Scientist: The target is protein N-terminal glutamine amidohydrolase from Plasmodiophora brassicae.

Target sequence: MPDGSWWAGDGPLPYAACYCEENAWQLCARARRLGRDLPGFFVVFISNPARTVRLFKQRAGRDHMGHVIWDYHVVVIVQSADRSIVYDQDTTMTPFPIDFETMFRVVPAERYLADFSSDRSHMATSDASPPPWKPIWNGLMNLDTFIDMPSSDPEVHSFGQLMNRFSRAES

Starting nanobody sequence: QVQLVESGGGLVQPRGSLRLSCAASGFTDEIQFMSWYRQAPGKEREMVSTIIVIDGTTNYSDSVKGRFTISRDNAKNTVYLHMNSLKPEDTAVYYCNAFVYINGPWGQGTQVTVSS

In silico complex, binder last:
Amino acid sequence: MPDGSWWAGDGPLPYAACYCEENAWQLCARARRLGRDLPGFFVVFISNPARTVRLFKQRAGRDHMGHVIWDYHVVVIVQSADRSIVYDQDTTMTPFPIDFETMFRVVPAERYLADFSSDRSHMATSDASPPPWKPIWNGLMNLDTFIDMPSSDPEVHSFGQLMNRFSRAES
Amino acid sequence: QVQLVESGGGLVQPRGSLRLSCAASGFTDEIQFMSWYRQAPGKEREMVSTIIVIDGTTNYSDSVKGRFTISRDNAKNTVYLHMNSLKPEDTAVYYCNAFVYINGPWGQGTQVTVSS
């Protein structure tokens, strides 16, 4: 069941600031370990060709509207028959839909758990503390393949396509 | 819960104009932005325009930029789509969407037909 309480009895969700792609991985890994309906879980990368996305209501936001500019962001969407829930440990983020250039790579959780691999080399110049868990590593740094948003890739969605896929509200 | 009612669709000649309305009612304080989508027969529904509630920022798809204008009447919780210089390819059912989390409500749609 896609609400925030499904993992509460197993302790707090793992979290590392500035490692949203690994936070998403850890959430999906917990869902699999707890026997949840993993086919309803999707890791969604949010970026644009310039890698300058403006995100709304982020915990890290420093301007008067809580906006932050990131090169990418990652959330998990859990879809059931009657609703979708967005999990973003940095906020209950609303994708910032405004420039028609923001794109959304939608990755099934099972594929993400199998394929994602990072040696964290992209963080070499960052002050961010590394996560308390070991790198999620299989011998190939492939983070950029998830962040890149080629329009020809069937995993890449516009905001309108994201809404067509995940919006379940009755009309 | 938010309810949406669209109106203003109809039959219009090419290069004509229409104004669509979408009135929102219910728990409207949670609406973050409102959008117009359209769906032509046999095509995927596509986003046409959005307006952000808090600051009024507007965005348009390339196919309508310069011809359509989205606006909002905050006092009435109503969003308008002013459509000018209409073309036969604008023929579609137009849907209003109010974004309240990802599951925001959709209107039932209003038909716009541009006939030569």
């Amino acid at each position: 069941m896609p609400d925030g309480s499904w993992w509460a009895g197993d302790g707090p969700l793992p979290y590392a600031a500035c490692y949203c792609e690994e936070n998403a991985w850890q959430l999906c890994a917990r869902a699999r370990r707890l026997g949840r309906d993993l086919p309803g879980f999707f890791v969604v990368f949010i970026s644009n060709p310039a890698r300058t996305v403006r995100l709304f209501k982020q915990r890290a936001g420093r301007d008067h509207m809580g906006h932050v500019i990131w090169d990418y962001h990652v959330v998990v969407i859990v879809q059931s028959a009657d609703r979708s829930i967005v999990y973003d440990q940095d906020t209950t983020m609303t994708p910032f839909p405004i420039d028609f250039e923001t794109m959304f790579r939608v990755v099934p959780a099972e594929r993400y758990l199998a394929d994602f691999s990072s040696d964290r080399s992209h963080m070499a110049t960052s002050d961010a503390s590394p996560p308390p868990w070991k790198p999620i590593w299989n011998g190939l740094m492939n983070l950029d393949t998830f962040i890149d948003m080629p329009s020809s890739d069937p995993e890449v969605h516009s905001f309108g396509q994201l809404m067509n896929r995940f919006s379940r509200a009755e009309s | 819960q938010v309810q949406l009612v669209e109106s203003g669709g109809g039959l219009v000649q090419p290069r004509g104009s229409l104004r669509l309305s979408c009135a929102a009612s219910g728990f409207t304080d949670e609406i973050q932005f409102m959008s117009w989508y359209r769906q032509a027969p046999g095509k995927e529904r596509e986003m046409v325009s959005t307006i952000i509630v808090i600051d009024g920022t507007t965005n348009y798809s390339d196919s309508v930029k310069g011809r359509f204008t989205i606006s909002r009447d905050n006092a009435k919780n109503t969003v308008y789509l002013h459509m000018n210089s209409l073309k036969p390819e604008d023929t579609a059912v137009y849907y209003c969407n109010a974004f309240v989390y990802i599951n925001g409500p959709w209107g039932q749609g209003t038909q716009v037909t541009v006939s030569s």

Colleague: All structures and outcomes here come from computational predictions of the interface, not from measurements.

Scientist: What does G104→N do in the nanobody's CDR3?

Colleague: It is predicted to impair binding severely. G104 only grazes target S167, and with asparagine the nanobody cannot be placed reliably. The larger side chain may crowd the loop or alter its shape.

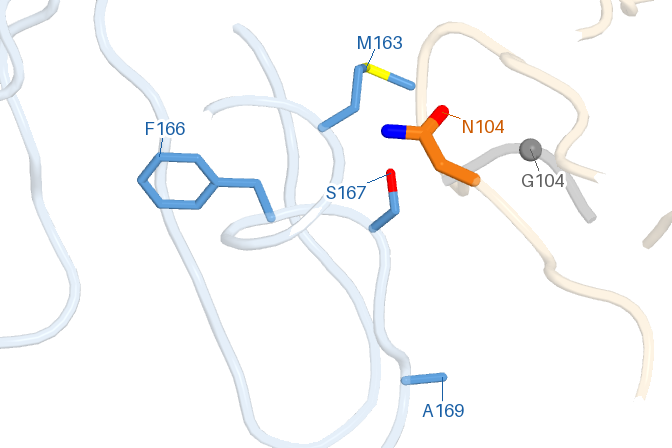
G104→N near target M163, F166 and S167, with the old residue gray, the new one orange and the target blue. These views use one predicted model apiece and draw its polar contacts as dashes; the text follows the consensus of the predictions, so the two can differ.

Scientist: And Q32→Y, in CDR1?

Colleague: That design is a far poorer predicted binder. Q32 lies against target T94 and hydrogen-bonds to it, whereas tyrosine yields no dependable pose. A rigid ring may not fit where flexible glutamine does.

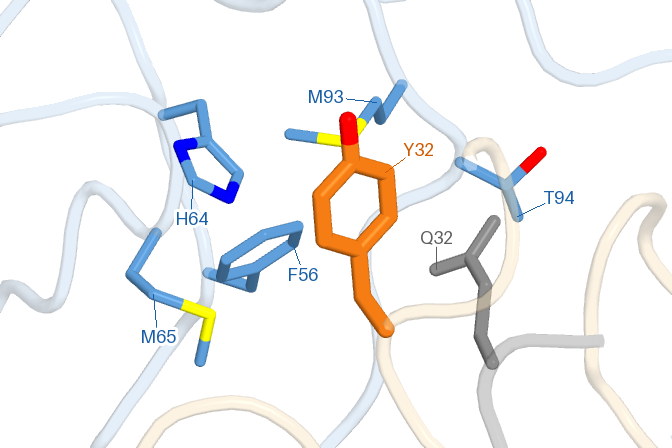
Q32→Y beside target F56, M93 and T94.

Scientist: What about N103→T in CDR3?

Colleague: It is predicted to be very damaging. Threonine still touches target R83 and S84 but loses asparagine's hydrogen bonds to the backbone of S84 and R168, perhaps for lack of reach. Binder Q32 also loses its bond to target T94.

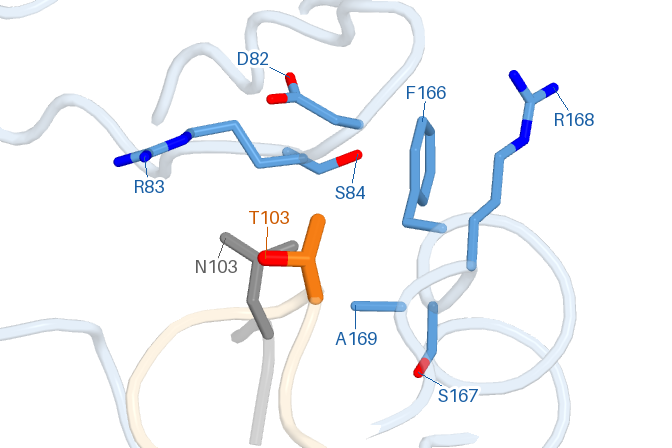
N103→T beside target R83, S84 and R168.

Scientist: Suppose Q32→W comes with G104→S?

Colleague: The pair is predicted to impair binding greatly. No trustworthy pose remains to compare with the old contacts at target T94 and S167. Another ring at position 32 is suspect, but this design cannot separate the mutations.

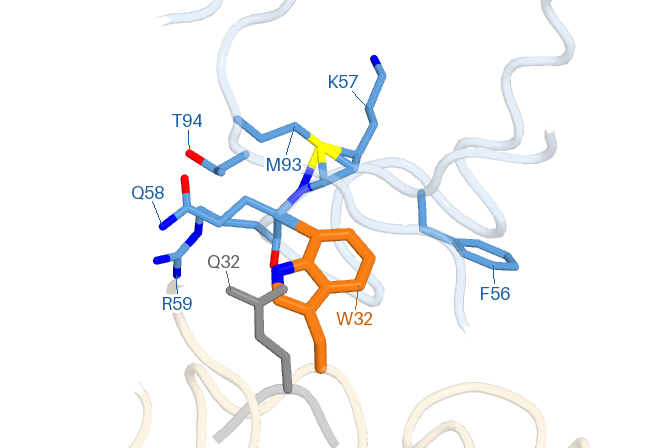
Q32→W near target F56, M93 and T94.

Scientist: How does I54→V fare in CDR2?

Colleague: It is predicted to be tolerated, without gain, so the baseline stays. Isoleucine skims target F56 and M65, and valine skims only F56, suggesting the removed carbon contributes little.

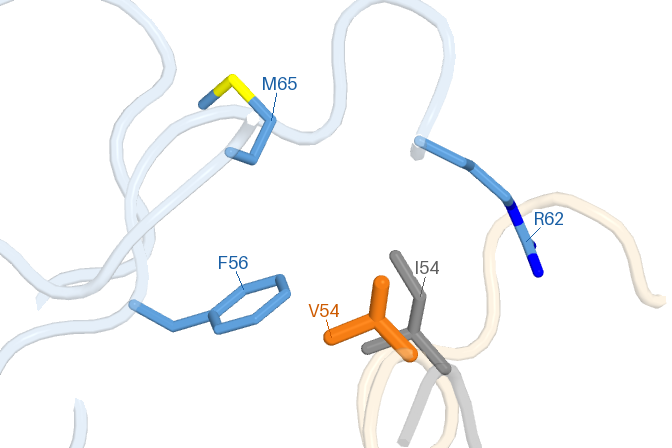
I54→V near target F56, R62 and M65.

Scientist: And F33→Q in CDR1 with N103→R?

Colleague: This is a much poorer predicted binder. F33 rests on target P97 and F159, while N103 bonds to the target backbone. Their replacements leave the docking uncertain, and either could be responsible.

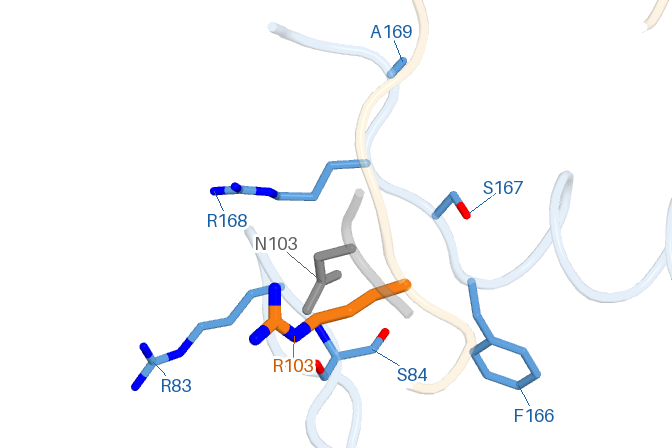
N103→R near target R83, S84 and R168.

Scientist: What happens with I102→R in CDR3?

Colleague: It is predicted to be highly damaging. I102 nestles against target S84, V86 and F166, and its backbone bonds to S167. Arginine gives no credible pose, plausibly because this largely nonpolar patch cannot compensate for burying a charge.

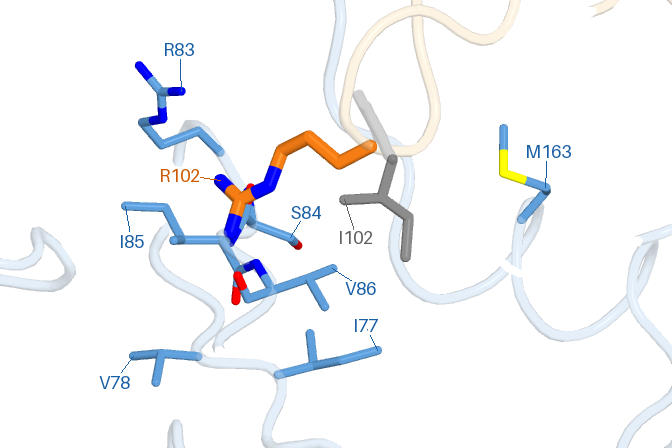
I102→R laid onto the earlier design's pose, near target I77, S84 and V86.

Scientist: What about I102→E with N103→S?

Colleague: Together they are predicted to impair binding sharply, and the complex has no reliable arrangement. Glutamate would bring charge near target V86 and F166, and serine may be too short for asparagine's bonds, though neither effect is isolated.

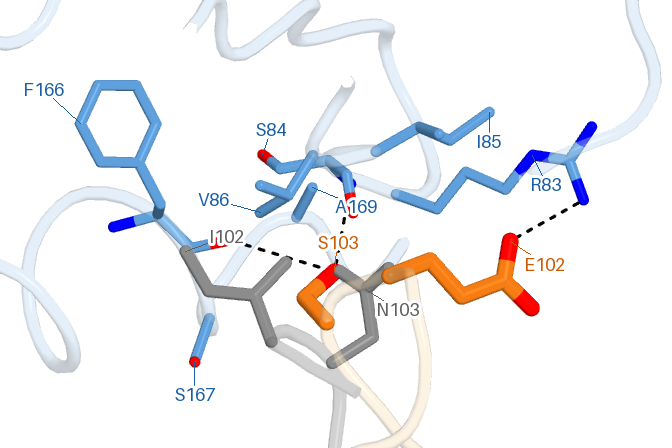
I102→E and N103→S near target S84, V86 and F166.

Scientist: And F33→A?

Colleague: It is predicted to improve binding, and becomes the baseline. The ring's contacts with target P97 and F159 give way to alanine against I98. Binder F99 now reaches target I98 too, although binder Q32 loses its bond to target T94. Removing bulk may let the surfaces settle closer.

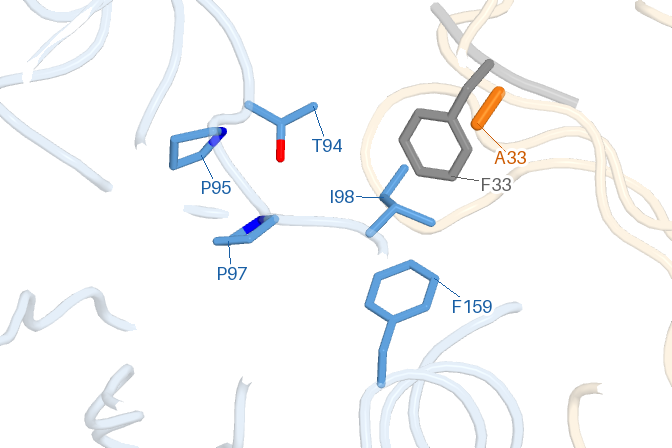
F33→A near target P97, I98 and F159.

Scientist: On that baseline, what does I54→W do?

Colleague: It makes a poorer predicted binder. I54 has no lasting contact here, while tryptophan meets target R54 and F56. However, the nanobody shifts, and its framework M47 leaves target F100 and F159. That hydrophobic loss may outweigh the gains.

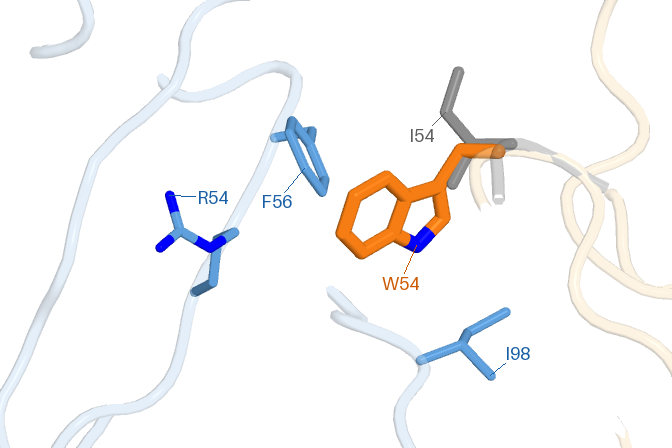
I54→W near target R54, F56 and I98, with the old binder laid onto the new pose.

Scientist: How about N103→L with P105→V, both in CDR3?

Colleague: The combination is predicted to be damaging. Leucine spreads over target S84, I85, V86, F166 and R168 but loses the bond to the S84 backbone. Valine brushes target R168, where proline has no steady partner. Again the nanobody moves and its M47 loses both target phenylalanines, which may explain the cost.

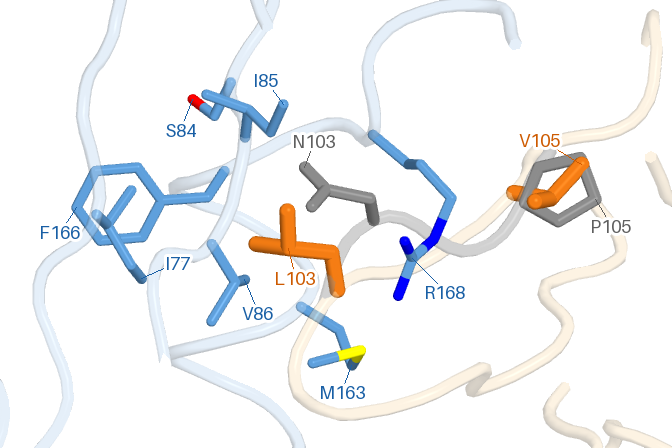
N103→L and P105→V near target S84, F166 and R168, with the old binder laid onto the new pose.

Scientist: And G104→S alone?

Colleague: It is predicted to be neutral, and the baseline keeps glycine. Either residue bonds to target S167 through its backbone, though binder W106 loses its packing there. A small side chain seems acceptable, which points to Q32→W in the earlier pair, albeit on a different baseline.

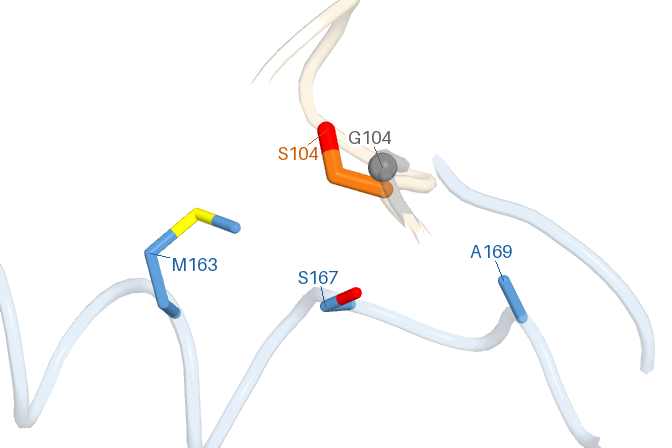
G104→S near target M163, S167 and A169.

Scientist: What comes of T50→P in CDR2 with P105→G?

Colleague: This design is a better predicted binder, and both mutations join the baseline. P50 keeps threonine's contact with target I98 and adds F100, nonpolar partners suited to its ring. G105 just grazes target S167. Binder E44 gains a hydrogen bond to target Q161, and binder W106 one to the S167 backbone, while binder N59 and G104 lose theirs. Better packing or a freer CDR3 could each contribute.

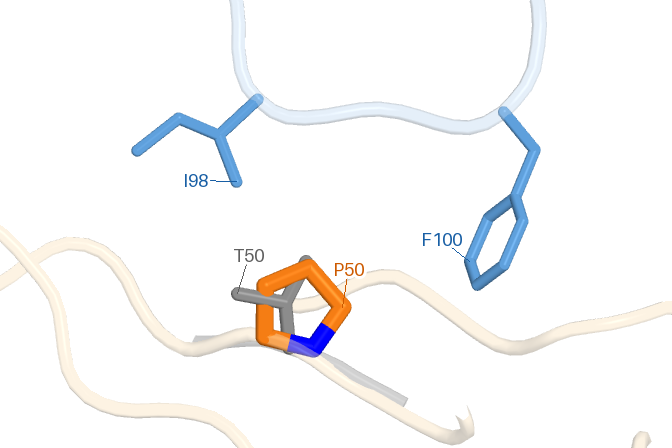
T50→P beside target I98 and F100.

Scientist: Then P50→L with N59→S, also in CDR2?

Colleague: They are predicted to impair binding heavily. Leucine retains target I98 and F100 and adds D99, and serine still touches F100, so local contacts do not explain it. Binder E44 and W106 lose their newly gained bonds, although W106 forms another with target S167.

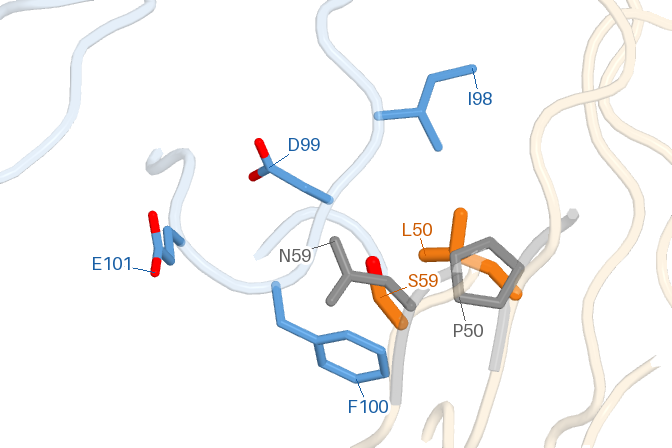
P50→L and N59→S near target I98, D99 and F100.

Scientist: What about F99→W with Y101→F in CDR3?

Colleague: The result is a far poorer predicted binder. Tryptophan keeps target F96, F159 and M163 but trades P95 and I98 for T94. Position 101 loses target M93, and framework R45 loses its hydrogen bonds to target N164. The bigger ring may wedge the interface apart, though the missing tyrosine hydroxyl could also matter.

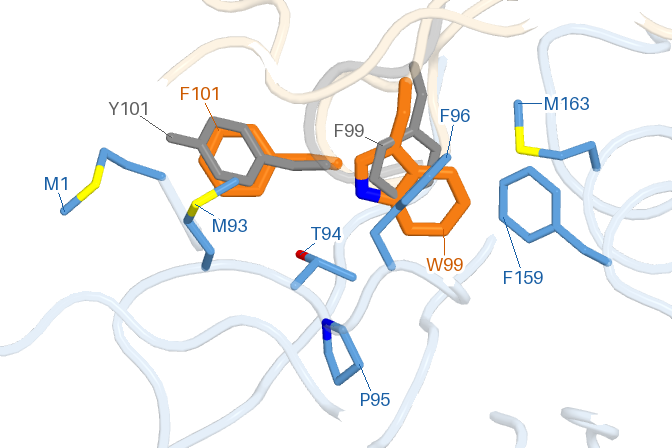
F99→W and Y101→F near target M93, F96, F159 and M163.

Scientist: And I52→L in CDR2 with I102→L?

Colleague: These are predicted to be damaging together. L52 keeps target I98 and adds F56, while L102 gains target I77 but loses L162 and F166. Binder F99 also leaves target I98. Since leucine and isoleucine are similarly hydrophobic, branching probably matters at one or both sites.

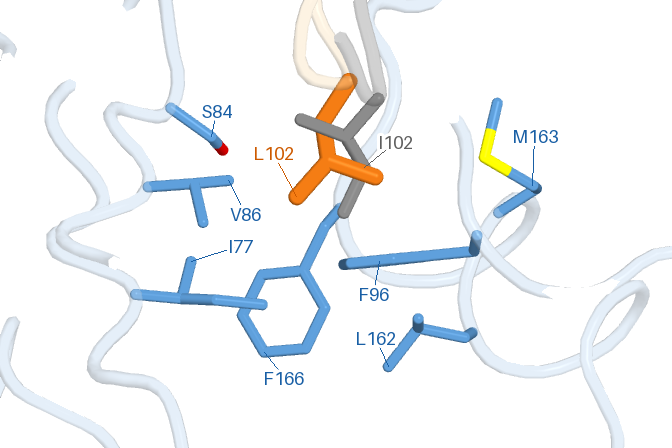
I102→L among target I77, V86, L162 and F166.

Scientist: How does I102→V with N103→W fare?

Colleague: It is a much poorer predicted binder. Valine keeps target V86 and F166 but no longer reaches S84 or L162. Tryptophan lies on target R83 and S84 without asparagine's bond to the backbone. Either loss could contribute.

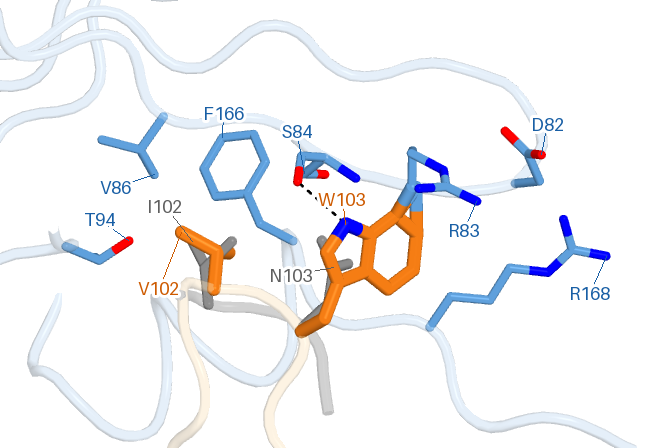
I102→V and N103→W near target R83, S84, V86 and F166.

Scientist: And N103→T on the current baseline?

Colleague: It is again predicted to impair binding severely. Threonine loses the bond to the backbone of target S84 and scarcely reaches that residue, and binder I102 loses it too. Asparagine's amide seems to hold this stretch of loop in place.

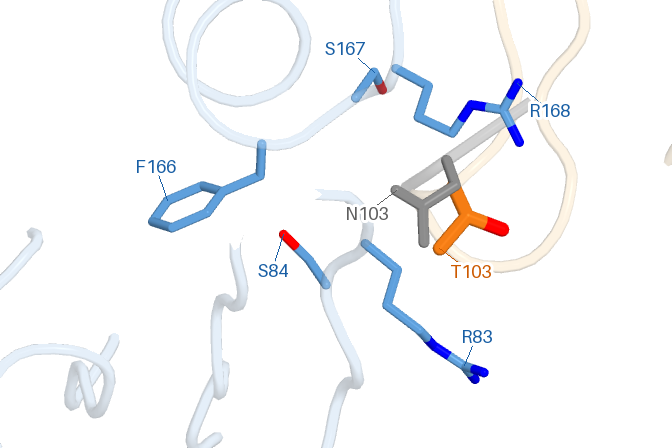
N103→T near target R83, S84 and F166.

Scientist: Which design is best overall?

Colleague: The one carrying F33→A, T50→P and P105→G. It is a better predicted binder than the start, with a confidently modelled interface.

Final sequence: QVQLVESGGGLVQPRGSLRLSCAASGFTDEIQAMSWYRQAPGKEREMVSPIIVIDGTTNYSDSVKGRFTISRDNAKNTVYLHMNSLKPEDTAVYYCNAFVYINGGWGQGTQVTVSS

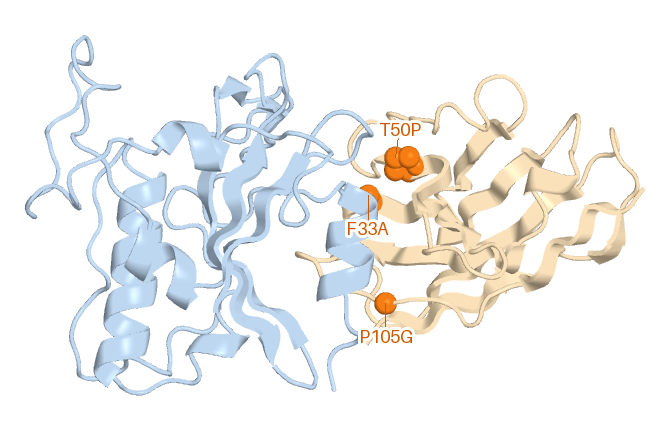
The final complex, with the target pale blue, the binder pale orange and side chains that differ from the start as orange spheres.

Scientist: So what does this target want from a binder?

Colleague: The predictions favor closely fitted nonpolar side chains over target F96, I98, F100, F159 and M163, supplied by binder F99, M47, P50 and I52. They prefer alanine to phenylalanine at 33, and support proline at 50 and glycine at 105 as a pair.

In CDR3, they favor isoleucine at 102 against target V86, L162 and F166, and asparagine at 103 to bond with the backbone of target S84. The framework contributes too, with E44, R45 and W106 hydrogen-bonding to target Q161, N164 and S167 respectively.

They argue against aromatic rings at binder position 32, charge at 102, threonine at 103 and asparagine at 104. Extra bulk deserves caution even when it adds contacts, because it can cost existing ones elsewhere.